Variants of an antibody Fv against an 8-oxo-dGTP diphosphatase

The starting design was an antibody Fv, modelled with its VH and VL loops spread across strands, loops and helical residues of the 8-oxo-dGTP diphosphatase from Candidatus Nanohaloarchaea. All structures and binding effects here were computed rather than measured, so they may be mistaken.

Target sequence: MEYKGEVALGIIRNQGKYLIMIRSNSNSSSGKWAFLGGKIKDQETPNEAVKREIKEETNLDAEILGSGESYQDKGELGSWKMHPFLLKAKSRNVRMNQEHDRHRWIHLDELSELDTLGDTKAPQKMDLI

Starting design: VH: QVQLQESGPGLVKPSETLSLTCTVSGFSLKLAFIHWVRQAPGKGLEWLGVISTFGVTWYNTPFTSRLTISVDTSKNQFSLKLSSVTAADTAVYYCARARNDALLHWGQGTLVTVSS VL: EIVLTQSPDFQSVTPKEKVTITCRASQSIEDILHWYQQKPDQSPKLLIKHASKLESGIPSRFSGSGSGTDFTLTINSLEAEDAATYYCQQSYDDIGTFGQGTKLEIK

A model of the two together, with the target as the first chain:
């Protein structure tokens, strides 16, 4: 399968709850909740990418607890290869950059009650739900 | 069907090491969290520790020096070793699988008696 | 270290009565508290997760409430099969501490 690119996606846990964020600047996704993630750079492993994205977008220090099976995410403009990770953050003190407007710490079973980008595959692929 | 089954010796001598195995089936081991909980006869539940399938562990504070929890995903097995046992370690030992951070699936438990 | 203290330790109750069991945490654990039922010679059974969310297959006479440090398990219209020991458990600090238990006996 030909992918448009690869994304590292972080399911970030602290004290029994999980971080979700609203992206600030997307035509189709504005005001929707999503897990933190970003494009994997050419000289970067998925593990390196997820830790970099977490630090850049939240300033959290986080430890990788495990990774899920990669999966395809199809959009209107092509397919992305998704690399999901479960991480433990050392605190909940998120400092967002300009890419996100809001954040919440939730139980994963609350995802069905939120207006999301449909990114529920990551918790299922990680067998969390 | 999710199943967990504890196994090990029923009797362990004082000062020796208690060794138990939890054999699991019916769920993915790509990422799972298995907890160990014990219950002394007539007493309450005591949480011992947890391990992820990638080997990341957390131990209850009183046990950090004596407890080792490990995993062998190729055998669908989780193991517990408790060193330097005394009569106070006599208990039914359970393994349990967490879902949404709560302990949803439990083994039937195995009694371990520490006696001379 | 988070300590959970249940009350009462023991209660003798009549069928169809409302029963309330409490769990108090030594510090705030938000809503990261779970309730279990254990019948003699059986493994514990999850009843309620995250203080108030009833687990699938558990009768609706069971409910939970609370947040922070004070939590309550309620059994509305107790049935004879509810004779058991009940435990609260927190998972807030990644260490799954249990309360000491509350034994319910049916008259």
């Amino acid at each position: 399968m030909e992918y448009k690119g690869e994304v590292a996606l972080g399911i970030i846990r602290n004290q029994g709850k999980y971080l979700i964020m609203i992206r600030s600047n997307s035509n189709s996704s504005s005001g929707k909740w999503a897990f933190l993630g970003g494009k994997i750079k050419d000289q970067e492993t998925p593990n390196e990418a997820v830790k970099r994205e977490i630090k850049e977008e939240t300033n959290l220090d986080a430890e990788i607890l495990g990774s899920g099976e990669s999966y395809q995410d199809k959009g209107e403009l092509g397919s992305w290869k998704m690399h999901p990770f479960l991480l433990k953050a050392k605190s909940r003190n998120v400092r967002m950059n300009q890419e996100h407007d809001r954040h919440r710490w939730i139980h994963l079973d609350e995802l069905s009650e939120l207006d999301t980008l449909g990114d529920t595959k990551a918790p299922q692929k990680m067998d969390l739900i | 069907q999710v199943q967990l089954q504890e196994s090990g010796p029923g009797l362990v001598k004082p000062s020796e090491t208690l060794s138990l195995t939890c054999t699991v089936s019916g769920f993915s081991l790509k990422l799972a969290f298995i907890h160990w909980v014990r219950q002394a006869p007539g007493k309450g539940l005591e949480w011992l520790g947890v391990i992820s399938t990638f080997g990341v562990t957390w131990y209850n504070t009183p046990f950090t020096s004596r407890l080792t929890i490990s995993v062998d995903t190729s055998k669908n097995q989780f193991s517990l070793k408790l060193s330097s046992v005394t009569a106070a370690d006599t208990a039914v030992y359970y393994c349990a699988r967490a879902r949404n951070d709560a302990l949803l699936h439990w083994g039937q438990g195995t009694l371990v008696t520490v006696s001379s | 270290e988070i300590v959970l203290t249940q009350s009462p330790d023991f209660q003798s109750v009549t069928p169809k009565e409302k029963v309330t069991i409490t769990c108090r945490a030594s510090q705030s654990i938000e809503d990261i508290l779970h309730w279990y039922q254990q019948k003699p010679d059986q493994s514990p059974k999850l009843l309620i997760k995250h203080a108030s969310k009833l687990e699938s297959g558990i009768p609706s006479r069971f409910s939970g409430s609370g947040s922070g440090t004070d939590f309550t398990l309620t059994i509305n219209s107790l049935e004879a099969e509810d004779a058991a020991t009940y435990y609260c458990q927190q998972s807030y600090d990644d260490i799954g501490t249990f309360g000491q238990g509350t034994k319910l006996e049916i008259k």

Numbering runs sequentially along each chain, without an antibody scheme. VH supplied a hydrophobic patch, with L31, F33 and W58 lying against target L65, L86 and M126. VL was more polar, its E30, D31 and D94 pairing with basic target residues R13, K17, K88 and R92. Each variant was compared with the parent sequence, meaning the best design up to that point.

The first variant changed S to P at position 52 of VH, where the serine only grazed target L65. The substitution was predicted to boost binding and was carried forward. Proline made no consistent contact, and VH F54 lost its packing against target G66, so the contacts did not explain the gain.

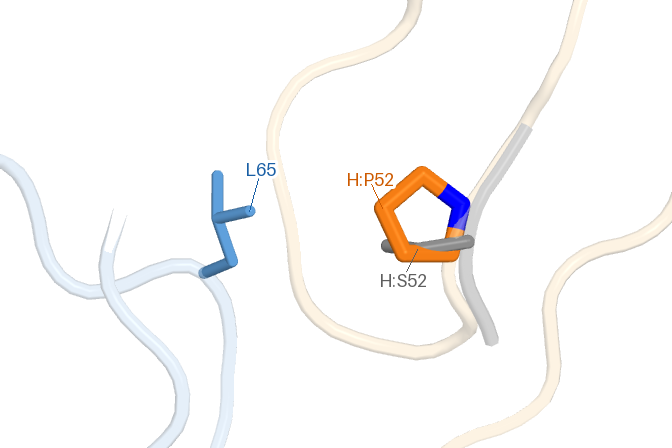
S to P at VH position 52 beside target L65, with the old side chain gray, the new one orange and the target blue. In every panel, a dashed line is a polar contact in that particular model; the description keeps to bonds found in a majority of the models.

The next variant combined R to N at position 97 and R to D at position 99 of VH. R97 had formed a salt bridge with target D127, while R99 lay against target I129 and hydrogen-bonded to its backbone. Predicted affinity decreased sharply, and the pair was dropped. The model could not place the antibody reliably. Trading two positive charges for a negative one near target D127 may have been unfavorable, though neither substitution was tested alone.

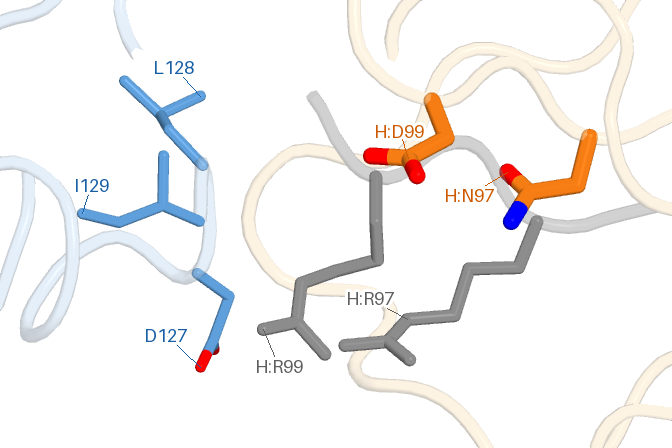
R to N at VH position 97 and R to D at VH position 99, with target D127, L128 and I129.

K to T at position 30 of VH replaced a lysine that touched target E69 and formed a salt bridge with it. Predicted affinity was essentially unchanged, and the parent sequence stayed. Threonine still touched E69, and VH L31 gained contact with target G66, suggesting that the charge pair was dispensable.

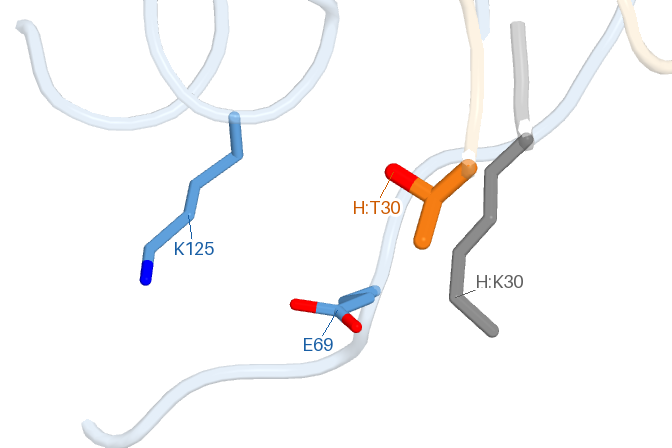
K to T at VH position 30, with target E69 and K125.

In VL, K to D at position 53 reversed the charge of a residue in marginal contact with target D109. The predicted effect was neutral, and lysine was retained. The aspartate sat near the like-charged D109, VH N100 lost its hydrogen bond to that residue, and VL D31 lost its packing against target H107. These contacts did not explain the tolerance.

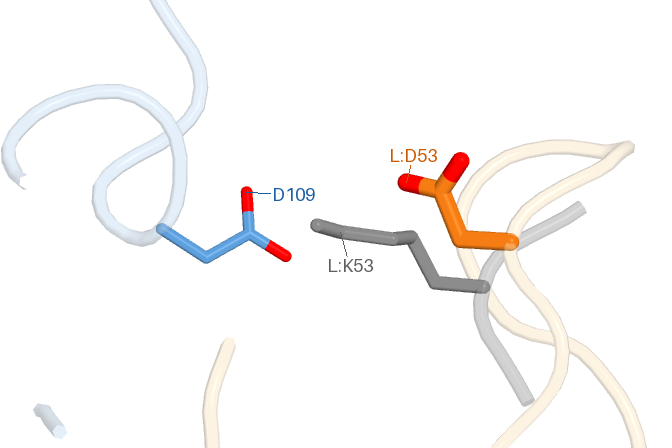
K to D at VL position 53, with target D109.

Then came I to V at position 32 of VL, where isoleucine rested against target G16 and K17. This was expected to enhance affinity, and valine joined the parent sequence. It only brushed target Q15, G16, K17 and H107. Being one carbon smaller, it perhaps fitted more easily beside this stretch of the target.

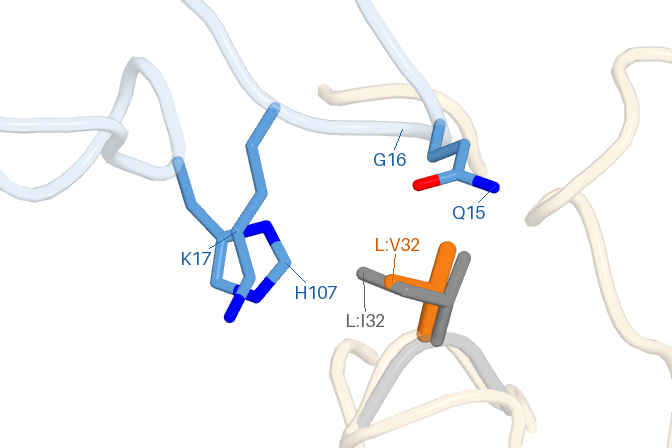
I to V at VL position 32, with target Q15, G16, K17 and H107.

Two VH substitutions followed together, P to N at position 52 and R to L at position 99. The proline had no stable partner, while the arginine touched target I129 and bonded to its backbone. Predicted affinity increased, and both were kept. VH N52 hydrogen-bonded to the backbone of target L65, and VH L99 lay against I129. VH L31 gained packing with target L86, as did VH F54 with target G66 and S67, although VH R97 lost its salt bridge to target D127. The new hydrogen bond, the hydrophobic pairing or both could have been responsible.

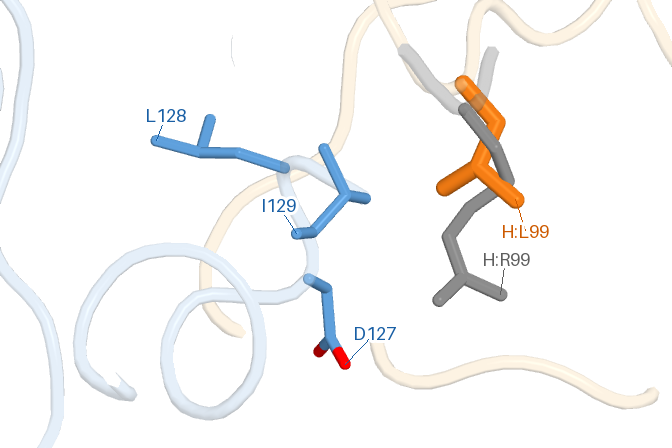
R to L at VH position 99, with target D127, L128 and I129.

N to M at position 52 of VH then replaced the asparagine that bonded to the backbone of target L65. The predicted effect was negative, so asparagine stayed. Methionine leaned on L65, and VH W58 gained contact with target K88. The added packing apparently did not make up for a compact amide able to bond to the backbone.

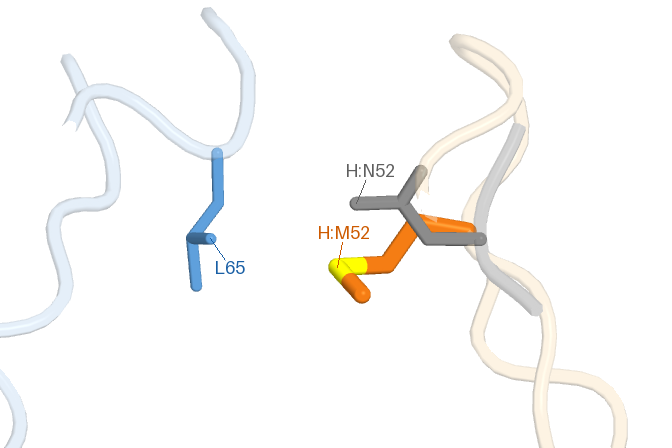
N to M at VH position 52, with target L65.

Another variant changed E to W at position 30 of VL, where glutamate formed salt bridges with target K17 and R92. It was predicted to diminish binding and was set aside. Tryptophan hardly reached R92. VL V32 gained packing against target G16, and VL S91 a backbone hydrogen bond to target R13, but losing the acid between two basic residues probably mattered more.

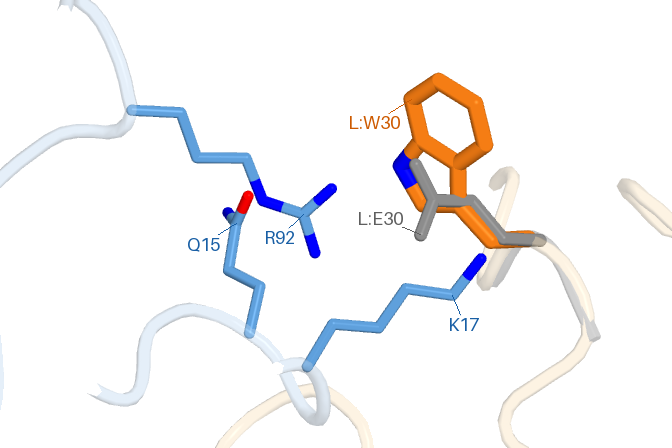
E to W at VL position 30, with target Q15, K17 and R92.

Also in VL, H to Y at position 50 was paired with D to W at position 94. The histidine had rested on target H107, and the aspartate had formed salt bridges with target R13 and K88. Predicted affinity decreased, and neither was kept. Tyrosine still met H107, while tryptophan lay against target R13, L65 and K88. Gains elsewhere included a salt bridge from VL K49 to target D109. The lost charge pairs were a plausible cause, but the tyrosine could not be excluded.

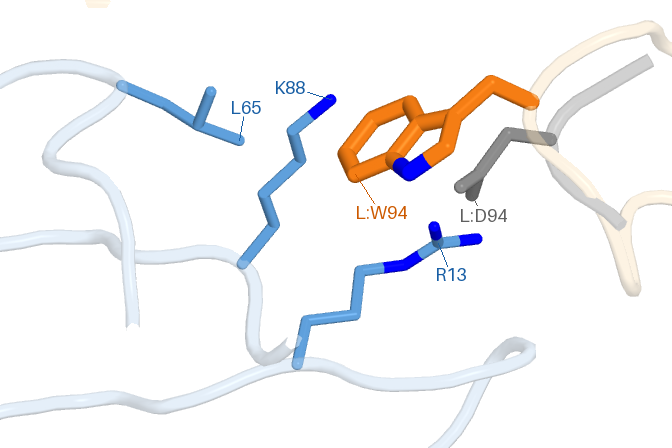
D to W at VL position 94, with target R13, L65 and K88.

Next was N to W at position 100 of VH. The asparagine hydrogen-bonded to target D109, touched both D109 and I129, and shared a backbone-to-backbone hydrogen bond with target L128. The substitution was expected to reduce affinity and was not adopted. Tryptophan preserved the backbone bond and extended the packing to target L108. It lacked the hydrogen bond to D109, which likely mattered even though VL H50 gained one.

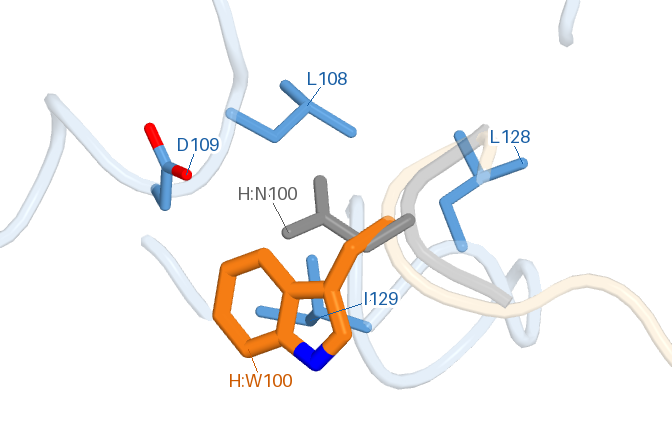
N to W at VH position 100, with target L108, D109, L128 and I129.

N to F at position 100 of VH replaced the same asparagine beside target D109. The predicted effect was strongly negative, leaving the parent sequence in place. Phenylalanine made the same contacts as tryptophan. A wholly nonpolar ring may have suited the neighboring acid poorly, though the contacts alone did not explain the larger penalty.

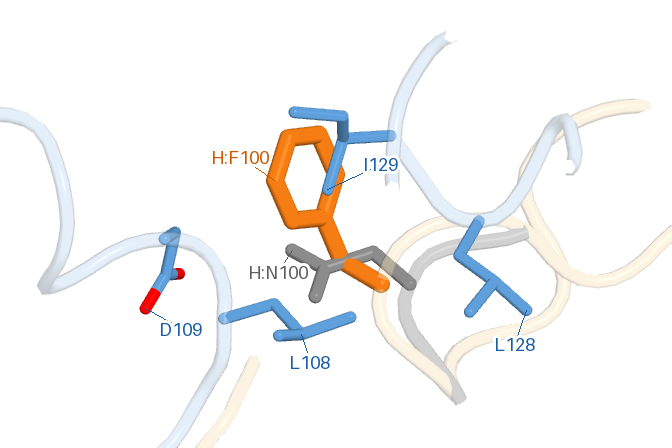
N to F at VH position 100, with target L108, D109, L128 and I129.

N to A at position 100 of VH put a small residue where asparagine met target D109 and I129. This was predicted to diminish binding, and asparagine remained. Alanine kept only the backbone bond to target L128, while VH L31 gained packing with L128 and VL K49 a salt bridge to D109. Since small and large replacements all fared worse, the asparagine's hydrogen bond was the likeliest common factor.

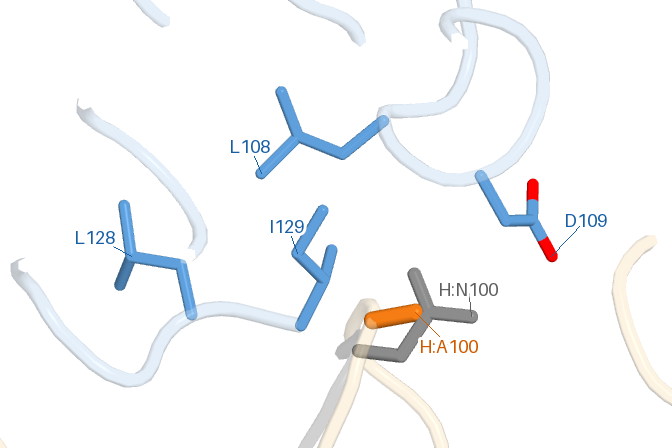
N to A at VH position 100, with target L108, D109, L128 and I129.

V to W at position 56 of VH enlarged a residue that rested on target L65. Predicted affinity held about level, and valine stayed. Tryptophan also met L65, but VH W58 lost its own contact there, so one hydrophobic contact may simply have displaced another.

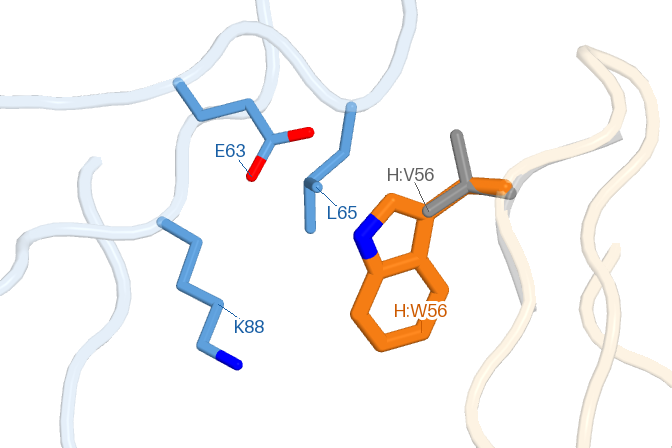
V to W at VH position 56, with target E63, L65 and K88.

In VL, Y to N at position 92 came with D to Q at position 94. The tyrosine had touched and hydrogen-bonded to target Q15, and the aspartate had paired with target R13 and K88. The combination was expected to reduce affinity greatly and was discarded. Asparagine touched Q15 without the hydrogen bond, and glutamine only skimmed target R13 and L65. VL D93 picked up a salt bridge to K88, but that apparently could not offset weakening two polar sites at once.

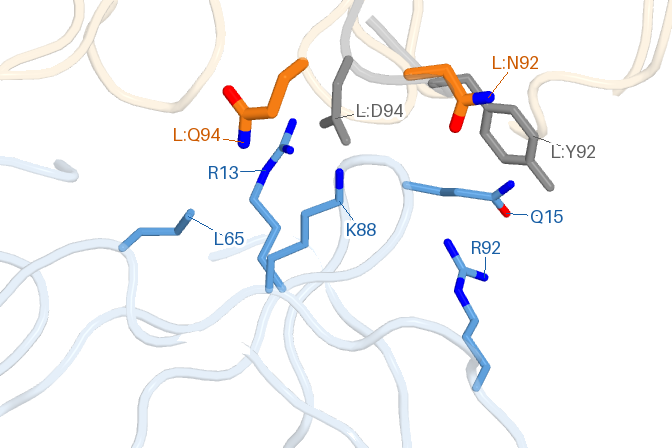
Y to N at VL position 92 and D to Q at VL position 94, with target R13, Q15, L65 and K88.

D to I at position 101 of VH replaced an aspartate that formed a salt bridge with target R13 and both touched and hydrogen-bonded to target Y18. The predicted effect was neutral, and the parent sequence stood. Isoleucine lay against both residues, while VL D94 lost its bridge to R13 and VH F54 its contact with target S67. Nonpolar packing may have compensated for the polar bonds.

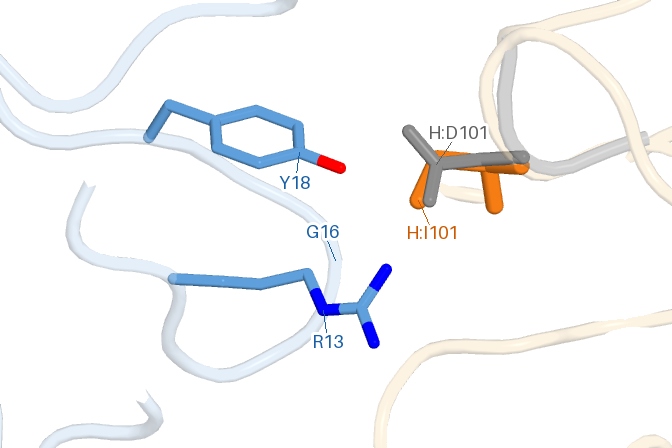
D to I at VH position 101, with target R13, G16 and Y18.

The best design overall carried S to N at position 52 and R to L at position 99 of VH, plus I to V at position 32 of VL. Its predicted affinity was far higher than that of the start, and its interface was modelled with confidence.

Final design: VH: QVQLQESGPGLVKPSETLSLTCTVSGFSLKLAFIHWVRQAPGKGLEWLGVINTFGVTWYNTPFTSRLTISVDTSKNQFSLKLSSVTAADTAVYYCARALNDALLHWGQGTLVTVSS VL: EIVLTQSPDFQSVTPKEKVTITCRASQSIEDVLHWYQQKPDQSPKLLIKHASKLESGIPSRFSGSGSGTDFTLTINSLEAEDAATYYCQQSYDDIGTFGQGTKLEIK

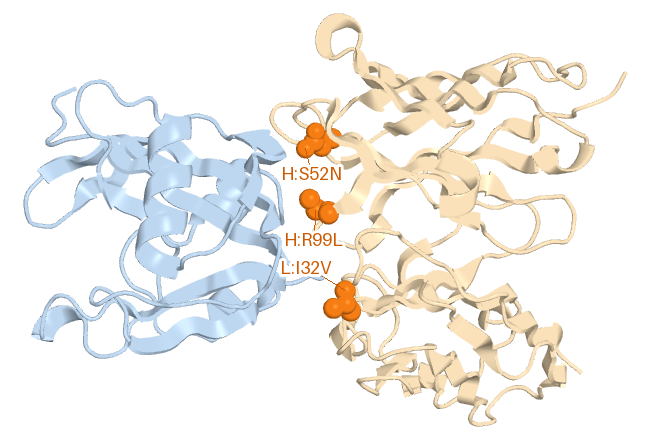
The whole final complex, with the target pale blue, the antibody pale orange and side chains that differ from the start as orange spheres.

For this target, the predictions favored compact hydrogen-bonding side chains in VH, with N52 facing the backbone of target L65 and N100 facing target D109. These sat alongside hydrophobic packing on target L65, L86 and I129, the last involving VH L99, whose own contribution was never isolated. In VL they favored valine over isoleucine at position 32 and an acid at position 30 for target K17 and R92. Paired substitutions also supported keeping VL Y92 for target Q15 and VL D94 for target R13 and K88.

VH positions 30, 56 and 101 and VL position 53 tolerated the replacements tried. The predictions argued against removing both VH arginines at 97 and 99 while adding an acid near target D127, and against trading the polar bonds at VH 52, VH 100 or VL 30 for hydrophobic bulk.